The target is the tRNA threonylcarbamoyladenosine biosynthesis protein TsaE from Desulfovibrionaceae.

Target sequence: MDPSPSLTLRLPGEADTLALGRALAAILADPGKRAALLLRGDLGSGKTTLVRGLAEALPGGDEAEVASPSFNIVNVYPTRPEVFHVDLYRIPGGDPCVEEHLEAAAAGGALVVVEWGQYLPRDMLPAHRLEGDWLPAATGRLCRMTAWGARGQAALAALAQTCPDLVAG

Starting binder: MKDKYVLILVYIKKGGKQRRQDVLIPLRPDETEEEIEERTREEIDEIYKELGDIEYEYWLERR

All structures and binding effects here are model predictions, not experimental findings.

The first mutant is p.Lys4Ile/p.Leu24Met/p.Glu43Leu/p.Tyr48Ile. In the starting binder, our baseline, Lys4 forms a salt bridge with target Glu100, and strand residue Leu24 hydrogen-bonds to target Asn72 and rests against Cys97, Val98 and His101. In the binder's helix, Glu43 has no lasting contact and Tyr48 grazes target Ile73. The predicted interaction loses much of its strength, and no reliable pose emerges. Isoleucine cannot keep the salt bridge, which may contribute.

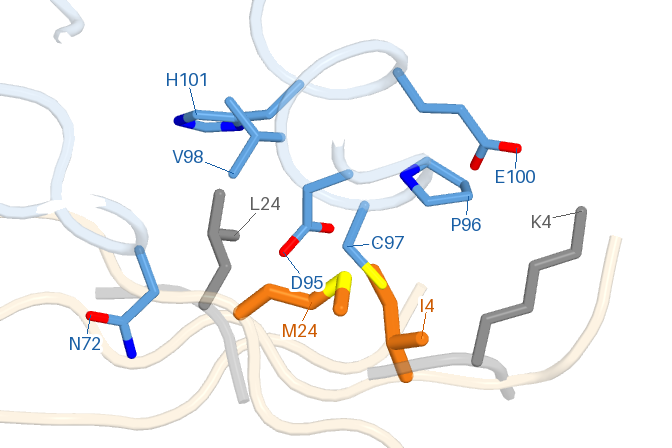
Edits p.Leu24Met/p.Lys4Ile on the baseline pose near target Cys97, Glu100 and His101, with old side chains gray, new ones orange and target residues blue. Throughout, dashed lines are the polar contacts of just the one model drawn; the text follows the consensus of the predictions, so the two can differ.

In p.Lys14Met/p.Arg20Tyr, binder Lys14 only brushes target Glu65, while Arg20, in the second strand, pairs backbones with target Val76 and packs against it. The edits produce far looser predicted binding, with no dependable pose. Removing two positive charges may suit this acidic surface poorly.

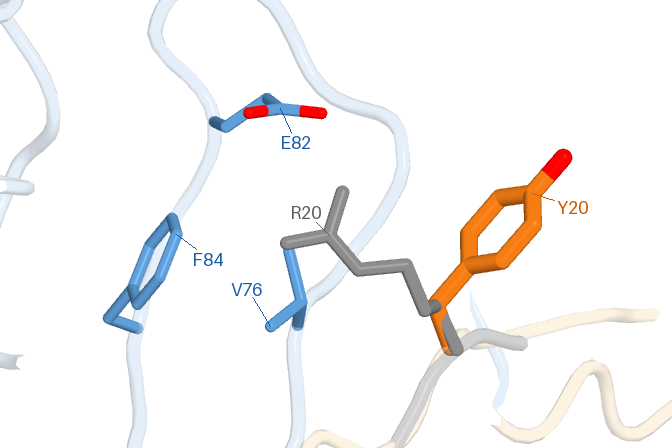
Edit p.Arg20Tyr beside target Val76, Glu82 and Phe84.

Mutant p.Lys14Ile/p.Arg20Gly/p.Pro26Gly/p.Glu43Asp revisits three positions and replaces binder Pro26, which touches target Cys97. Predicted binding is much worse, and the pose is uncertain. Two flexible glycines could loosen the strand that pairs with the target.

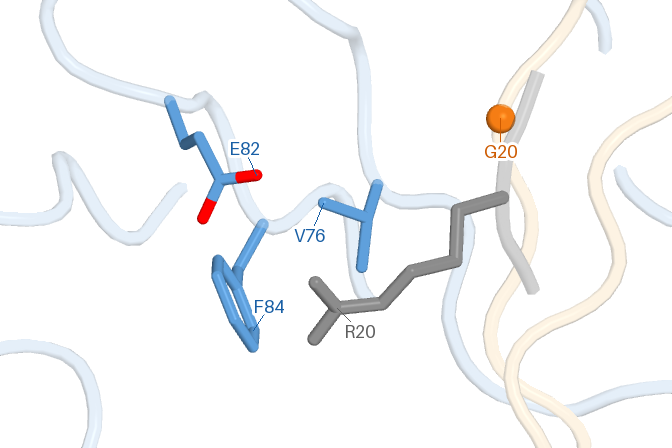
Edit p.Arg20Gly beside target Val76, Glu82 and Phe84.

Edits p.Lys17Arg/p.Gln18Trp sit early in that strand, where binder Lys17 leans on target Glu65 and Gln18 skims target Glu63 and Pro78. According to the prediction, this mutant binds better, and it becomes the baseline. Arg17 forms a salt bridge with target Glu56, hydrogen-bonds to the backbone of Gly61 and Ala64, and lies along Glu63 to Glu65. Trp18 pairs backbones with target Glu63 and Glu65 and covers Pro78, while binder Arg19 gains contact with target Asn75 and Tyr77. Arginine's branched tip can reach several oxygens and aromatic rings sit well on proline, so either edit could help.

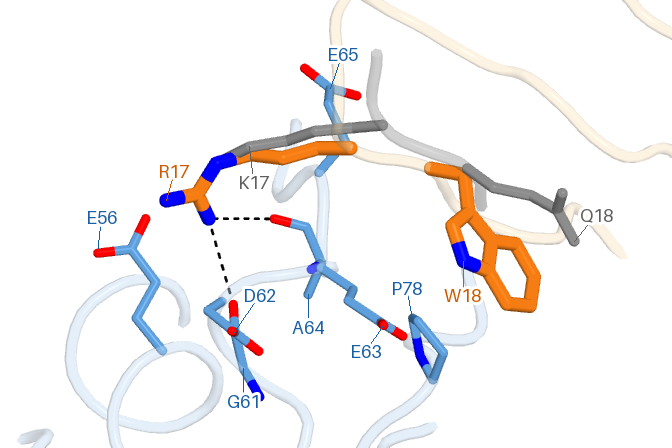
Edits p.Lys17Arg/p.Gln18Trp among target Glu56, Glu63, Glu65 and Pro78.

With p.Leu9Ile/p.Asp22Leu, binder Leu9 has no stable target contact, whereas Asp22 pairs backbones with target Val74 and hydrogen-bonds to His101. The mutant greatly underperforms the baseline in predicted binding and finds no convincing pose. A leucine side chain cannot hydrogen-bond to the histidine, a plausible cost.

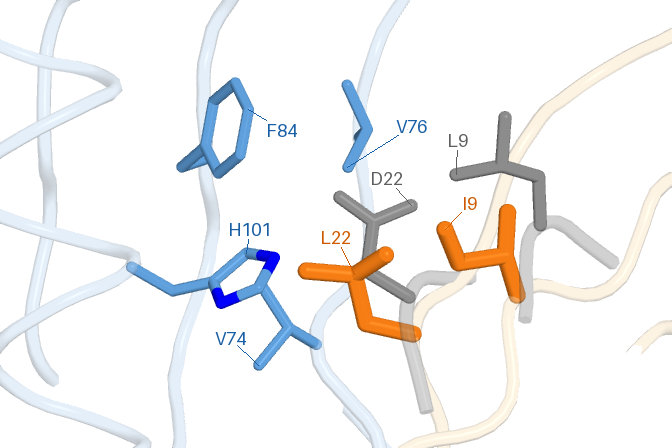
Edits p.Asp22Leu/p.Leu9Ile near target Val74 and His101.

Mutant p.Asp22Leu/p.Leu24Phe couples that same edit with one at binder Leu24, which lies against target Cys97 and His101. The modelled interaction weakens sharply. Leu22 keeps the backbone pairing and touches target Val74 and Phe84, and Phe24 bonds to target Asn72 and meets Val74, Cys97 and Val98. Neither retains contact with His101, and the added nonpolar packing apparently cannot compensate.

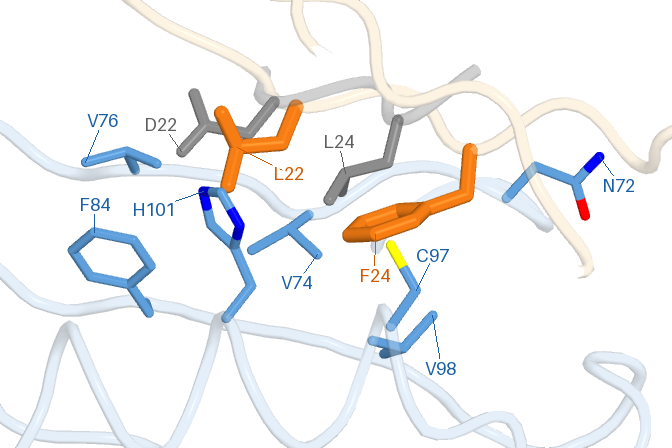
Edits p.Asp22Leu/p.Leu24Phe near target Val74, Phe84 and His101.

In p.Gln21Asp/p.Glu43Ser, binder Gln21 packs against target Ile73 and hydrogen-bonds to Asn75, while Glu43 is off the interface. Predicted binding is about equivalent, so the baseline stays. Asp21 still touches Ile73 but loses the hydrogen bond, and binder Arg19 trades a salt bridge with target Glu65 for simple packing. Both polar links seem dispensable.

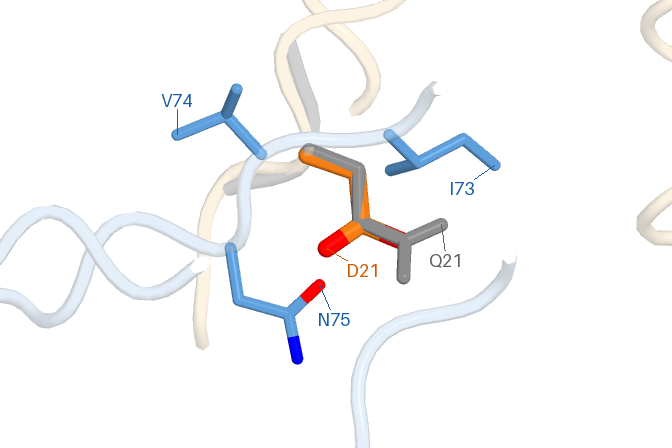
Edit p.Gln21Asp beside target Ile73 and Asn75.

Mutant p.Gly16Asp/p.Trp18His/p.Arg20Phe/p.Gln21Tyr alters binder Gly16, at the fringe of target Glu63, and three strand residues: Trp18 on target Pro78, Gln21 on Ile73 and Asn75, and Arg20, which in this baseline also forms a salt bridge with Glu82. Computed binding is far worse, without a trustworthy pose. Adding an acid and removing an arginine near target glutamates may be responsible.

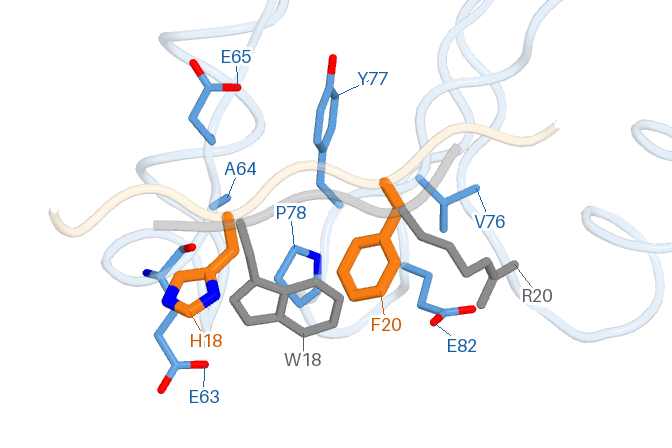
Edits p.Arg20Phe/p.Trp18His on the baseline pose near target Val76, Pro78 and Glu82.

Edits p.Lys13Phe/p.Glu50Arg replace binder residues in the first strand and a loop, neither in regular contact with the target. The prediction has this mutant binding much more weakly, with its pose unresolved. The contacts do not explain why.

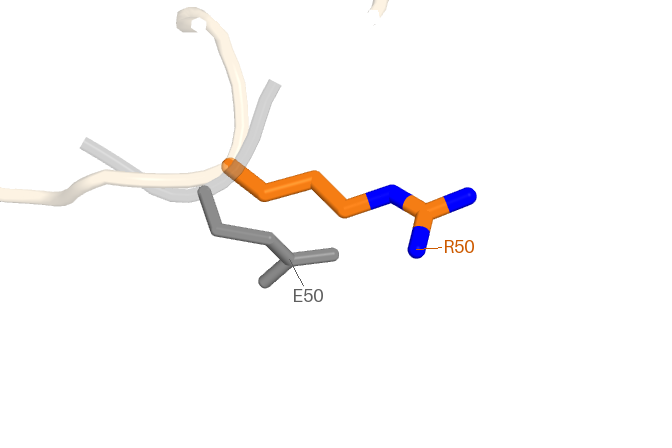
Edit p.Glu50Arg on the baseline pose, with no target residue close enough to draw.

In p.Tyr5Phe/p.Leu7Lys/p.Gly16Ala/p.Arg17Glu, binder Tyr5 and Leu7 rest on target Cys97 and His101 respectively, Gly16 borders target Glu63, and Arg17 holds Glu56. The mutant falls far below the baseline in predicted binding. It docks differently, with Phe5 against target Val98 and His101 and the other three edited residues out of contact. Glu17 is probably repelled by the acidic patch that arginine occupied.

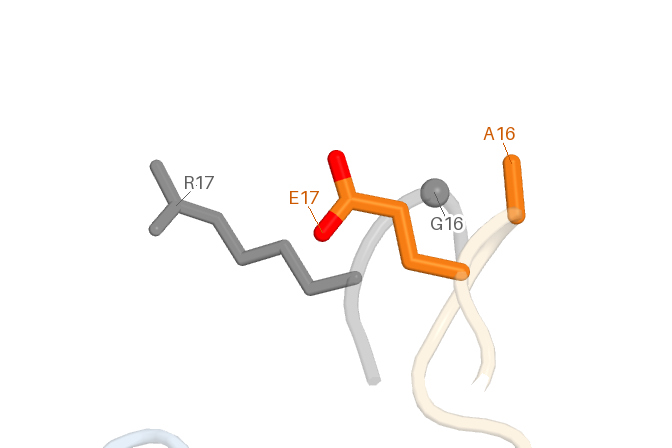
Edits p.Arg17Glu/p.Gly16Ala with the binders superimposed and no target residue close enough to draw.

Mutant p.Arg19Tyr/p.Arg20Lys/p.Ile47Leu/p.Arg63His changes the binder arginines paired with target Glu65 and Glu82, plus Ile47 and Arg63, which graze target Ile73 and His101. The predicted interaction loses a great deal of strength and has no clear pose. Keeping a positive charge at position 20 is not enough in this combination.

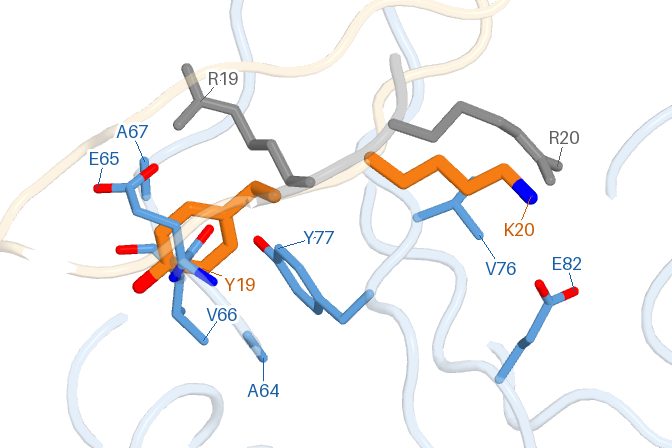
Edits p.Arg20Lys/p.Arg19Tyr on the baseline pose near target Glu65, Tyr77 and Glu82.

Edits p.Arg17Lys/p.Arg19Val/p.Arg20Trp/p.Gln21Lys replace the binder's partners for target Glu56, Glu65, Glu82 and Asn75. They produce much looser modelled binding and no credible pose. Losing three arginines together probably costs too many polar contacts.

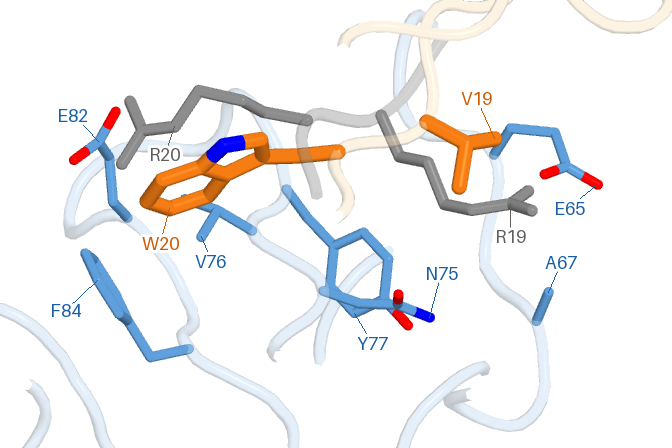
Edits p.Arg20Trp/p.Arg19Val on the baseline pose near target Glu65, Val76 and Glu82.

With p.Arg17Lys/p.Leu24Asp, the binder changes at its Glu56 salt bridge and where it meets target Cys97 and His101. Predicted binding is worse. Lys17 still lies along target Glu63 to Glu65 but loses the salt bridge and the hydrogen bonds to the target backbone. Asp24 touches Cys97 and hydrogen-bonds to His101, yet puts a charge on a largely nonpolar patch. Either edit could explain the decline.

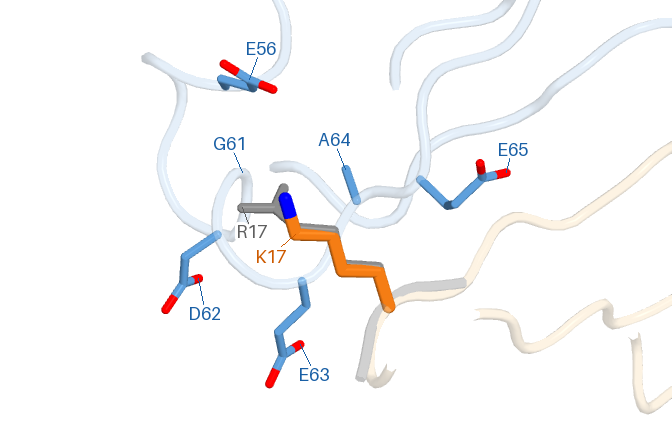
Edit p.Arg17Lys beside target Glu56, Gly61 and Ala64.

Mutant p.Arg17Gln/p.Arg20His/p.Gln21Lys/p.Asp22Thr changes the binder side chains linked to target Glu56, Glu82, Asn75 and His101. It is predicted to bind far worse, and its placement is unreliable. Polar links are likely disturbed all along the strand.

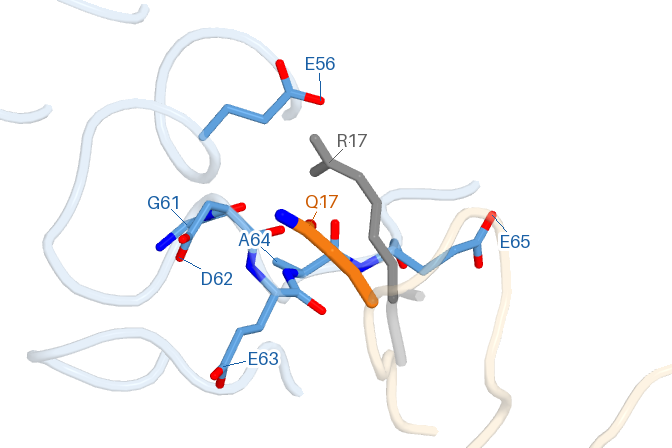
Edit p.Arg17Gln on the baseline pose near target Glu56, Glu63 and Glu65.

In p.Val6Leu/p.Gln21Asp/p.Leu24Phe/p.Glu43Ser, binder Val6 and Glu43 lack lasting contacts, Gln21 meets target Ile73 and Asn75, and Leu24 meets Cys97 and His101. This mutant outperforms the baseline in predicted binding and replaces it. Phe24 spans target Cys97, Val98 and His101, Asp21 keeps Ile73, and Leu6 and Ser43 stay off the interface. Binder Arg17 loses its bond to target Gly61, and Arg19 its salt bridge with Glu65. Since p.Gln21Asp/p.Glu43Ser was neutral, the gain probably comes from the larger ring at 24, from Leu6 acting within the binder, or from both. The earlier setback with Phe24 may therefore reflect the accompanying Leu22.

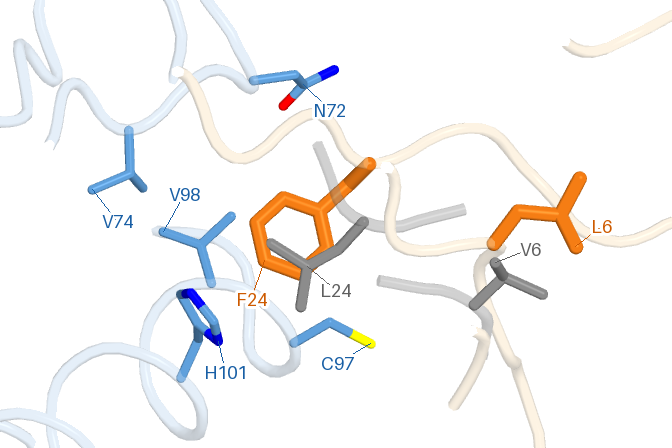
Edits p.Leu24Phe/p.Val6Leu near target Cys97, Val98 and His101.

Edits p.Asp22Leu/p.Glu50Arg replace the binder aspartate bonded to target His101 and a loop residue away from the interface. The computed interaction is much weaker. Leu22 stays paired with target Val74 and, like Phe24, now touches Ile73, while Arg50 finds no partner. The pose shifts, separating binder Leu7 from target His101, Arg17 from Glu56 and Asp21 from Ile73. The lost histidine bond may have held the strand in place, though Arg50 also appeared in another weak mutant.

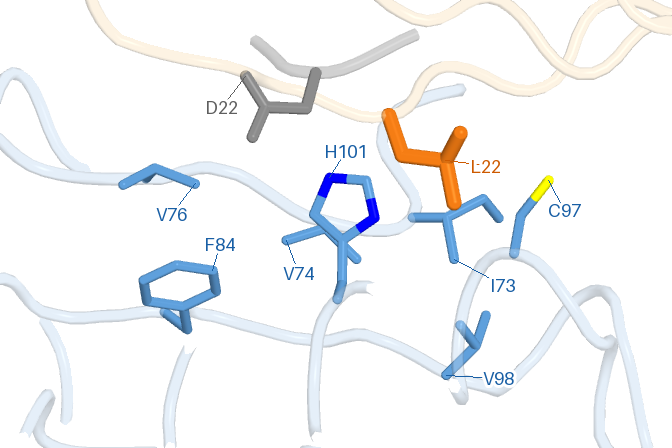
Edit p.Asp22Leu near target Ile73, Val74 and His101.

In p.Asp21Asn/p.Val23Trp, both original binder residues pack against target Ile73. Predicted binding is far looser. The binder adopts another pose, with Asn21 hydrogen-bonding to target Glu65 and Asn75 and touching Tyr77, and Trp23 on target Asn72. Both leave Ile73, perhaps because tryptophan is too bulky for valine's place.

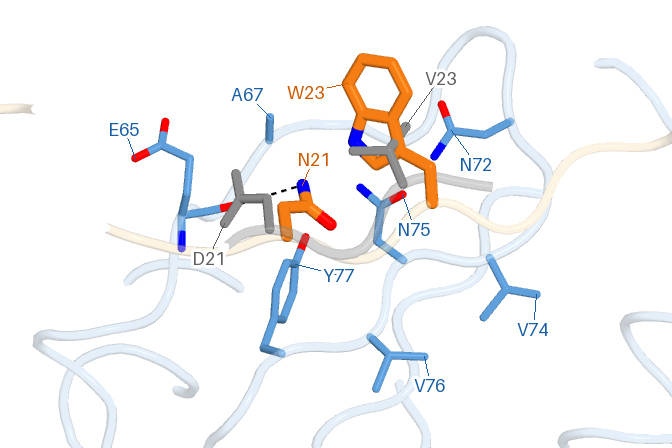
Edits p.Asp21Asn/p.Val23Trp with the binders superimposed, near target Glu65, Asn72 and Asn75.

The best design carries p.Val6Leu/p.Lys17Arg/p.Gln18Trp/p.Gln21Asp/p.Leu24Phe/p.Glu43Ser. It is predicted to bind far better than the starting binder, with a confidently modelled interface.

Final binder: MKDKYLLILVYIKKGGRWRRDDVFIPLRPDETEEEIEERTRESIDEIYKELGDIEYEYWLERR

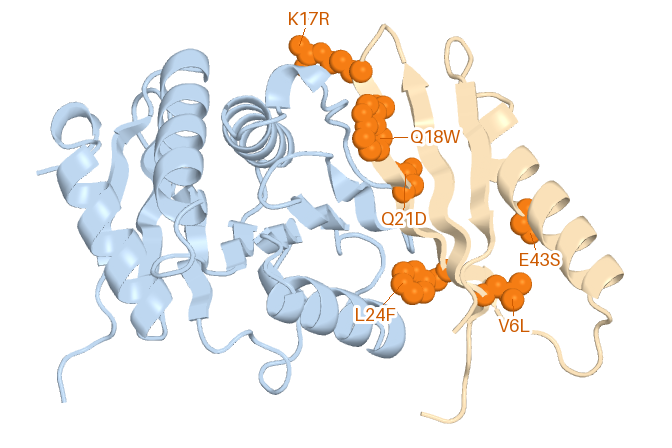
The final complex, with the target pale blue, the binder pale orange and side chains that differ from the start as orange spheres.

The predictions favor a binder strand, residues 17 to 24, whose backbone pairs with target Glu63, Glu65, Val76 and Val74. At one end, they favor Arg17 reaching target Glu56 and Trp18 over Pro78. In the middle, they favor Arg19 against target Asn75 and Tyr77, Arg20 on Val76, and Asp22 hydrogen-bonded to His101. Position 21 accepts glutamine or aspartate, and joins binder Val23 and Ile47 around target Ile73. At the other end, they favor a large nonpolar residue such as Phe24 on target Cys97, Val98 and His101, supported by binder Tyr5 and Leu7.

They disfavor replacing Arg17 or Arg20, and placing leucine at 22, tryptophan at 23 or an acid at 24. Every mutant combined several edits, so these preferences are inferences from the overall pattern.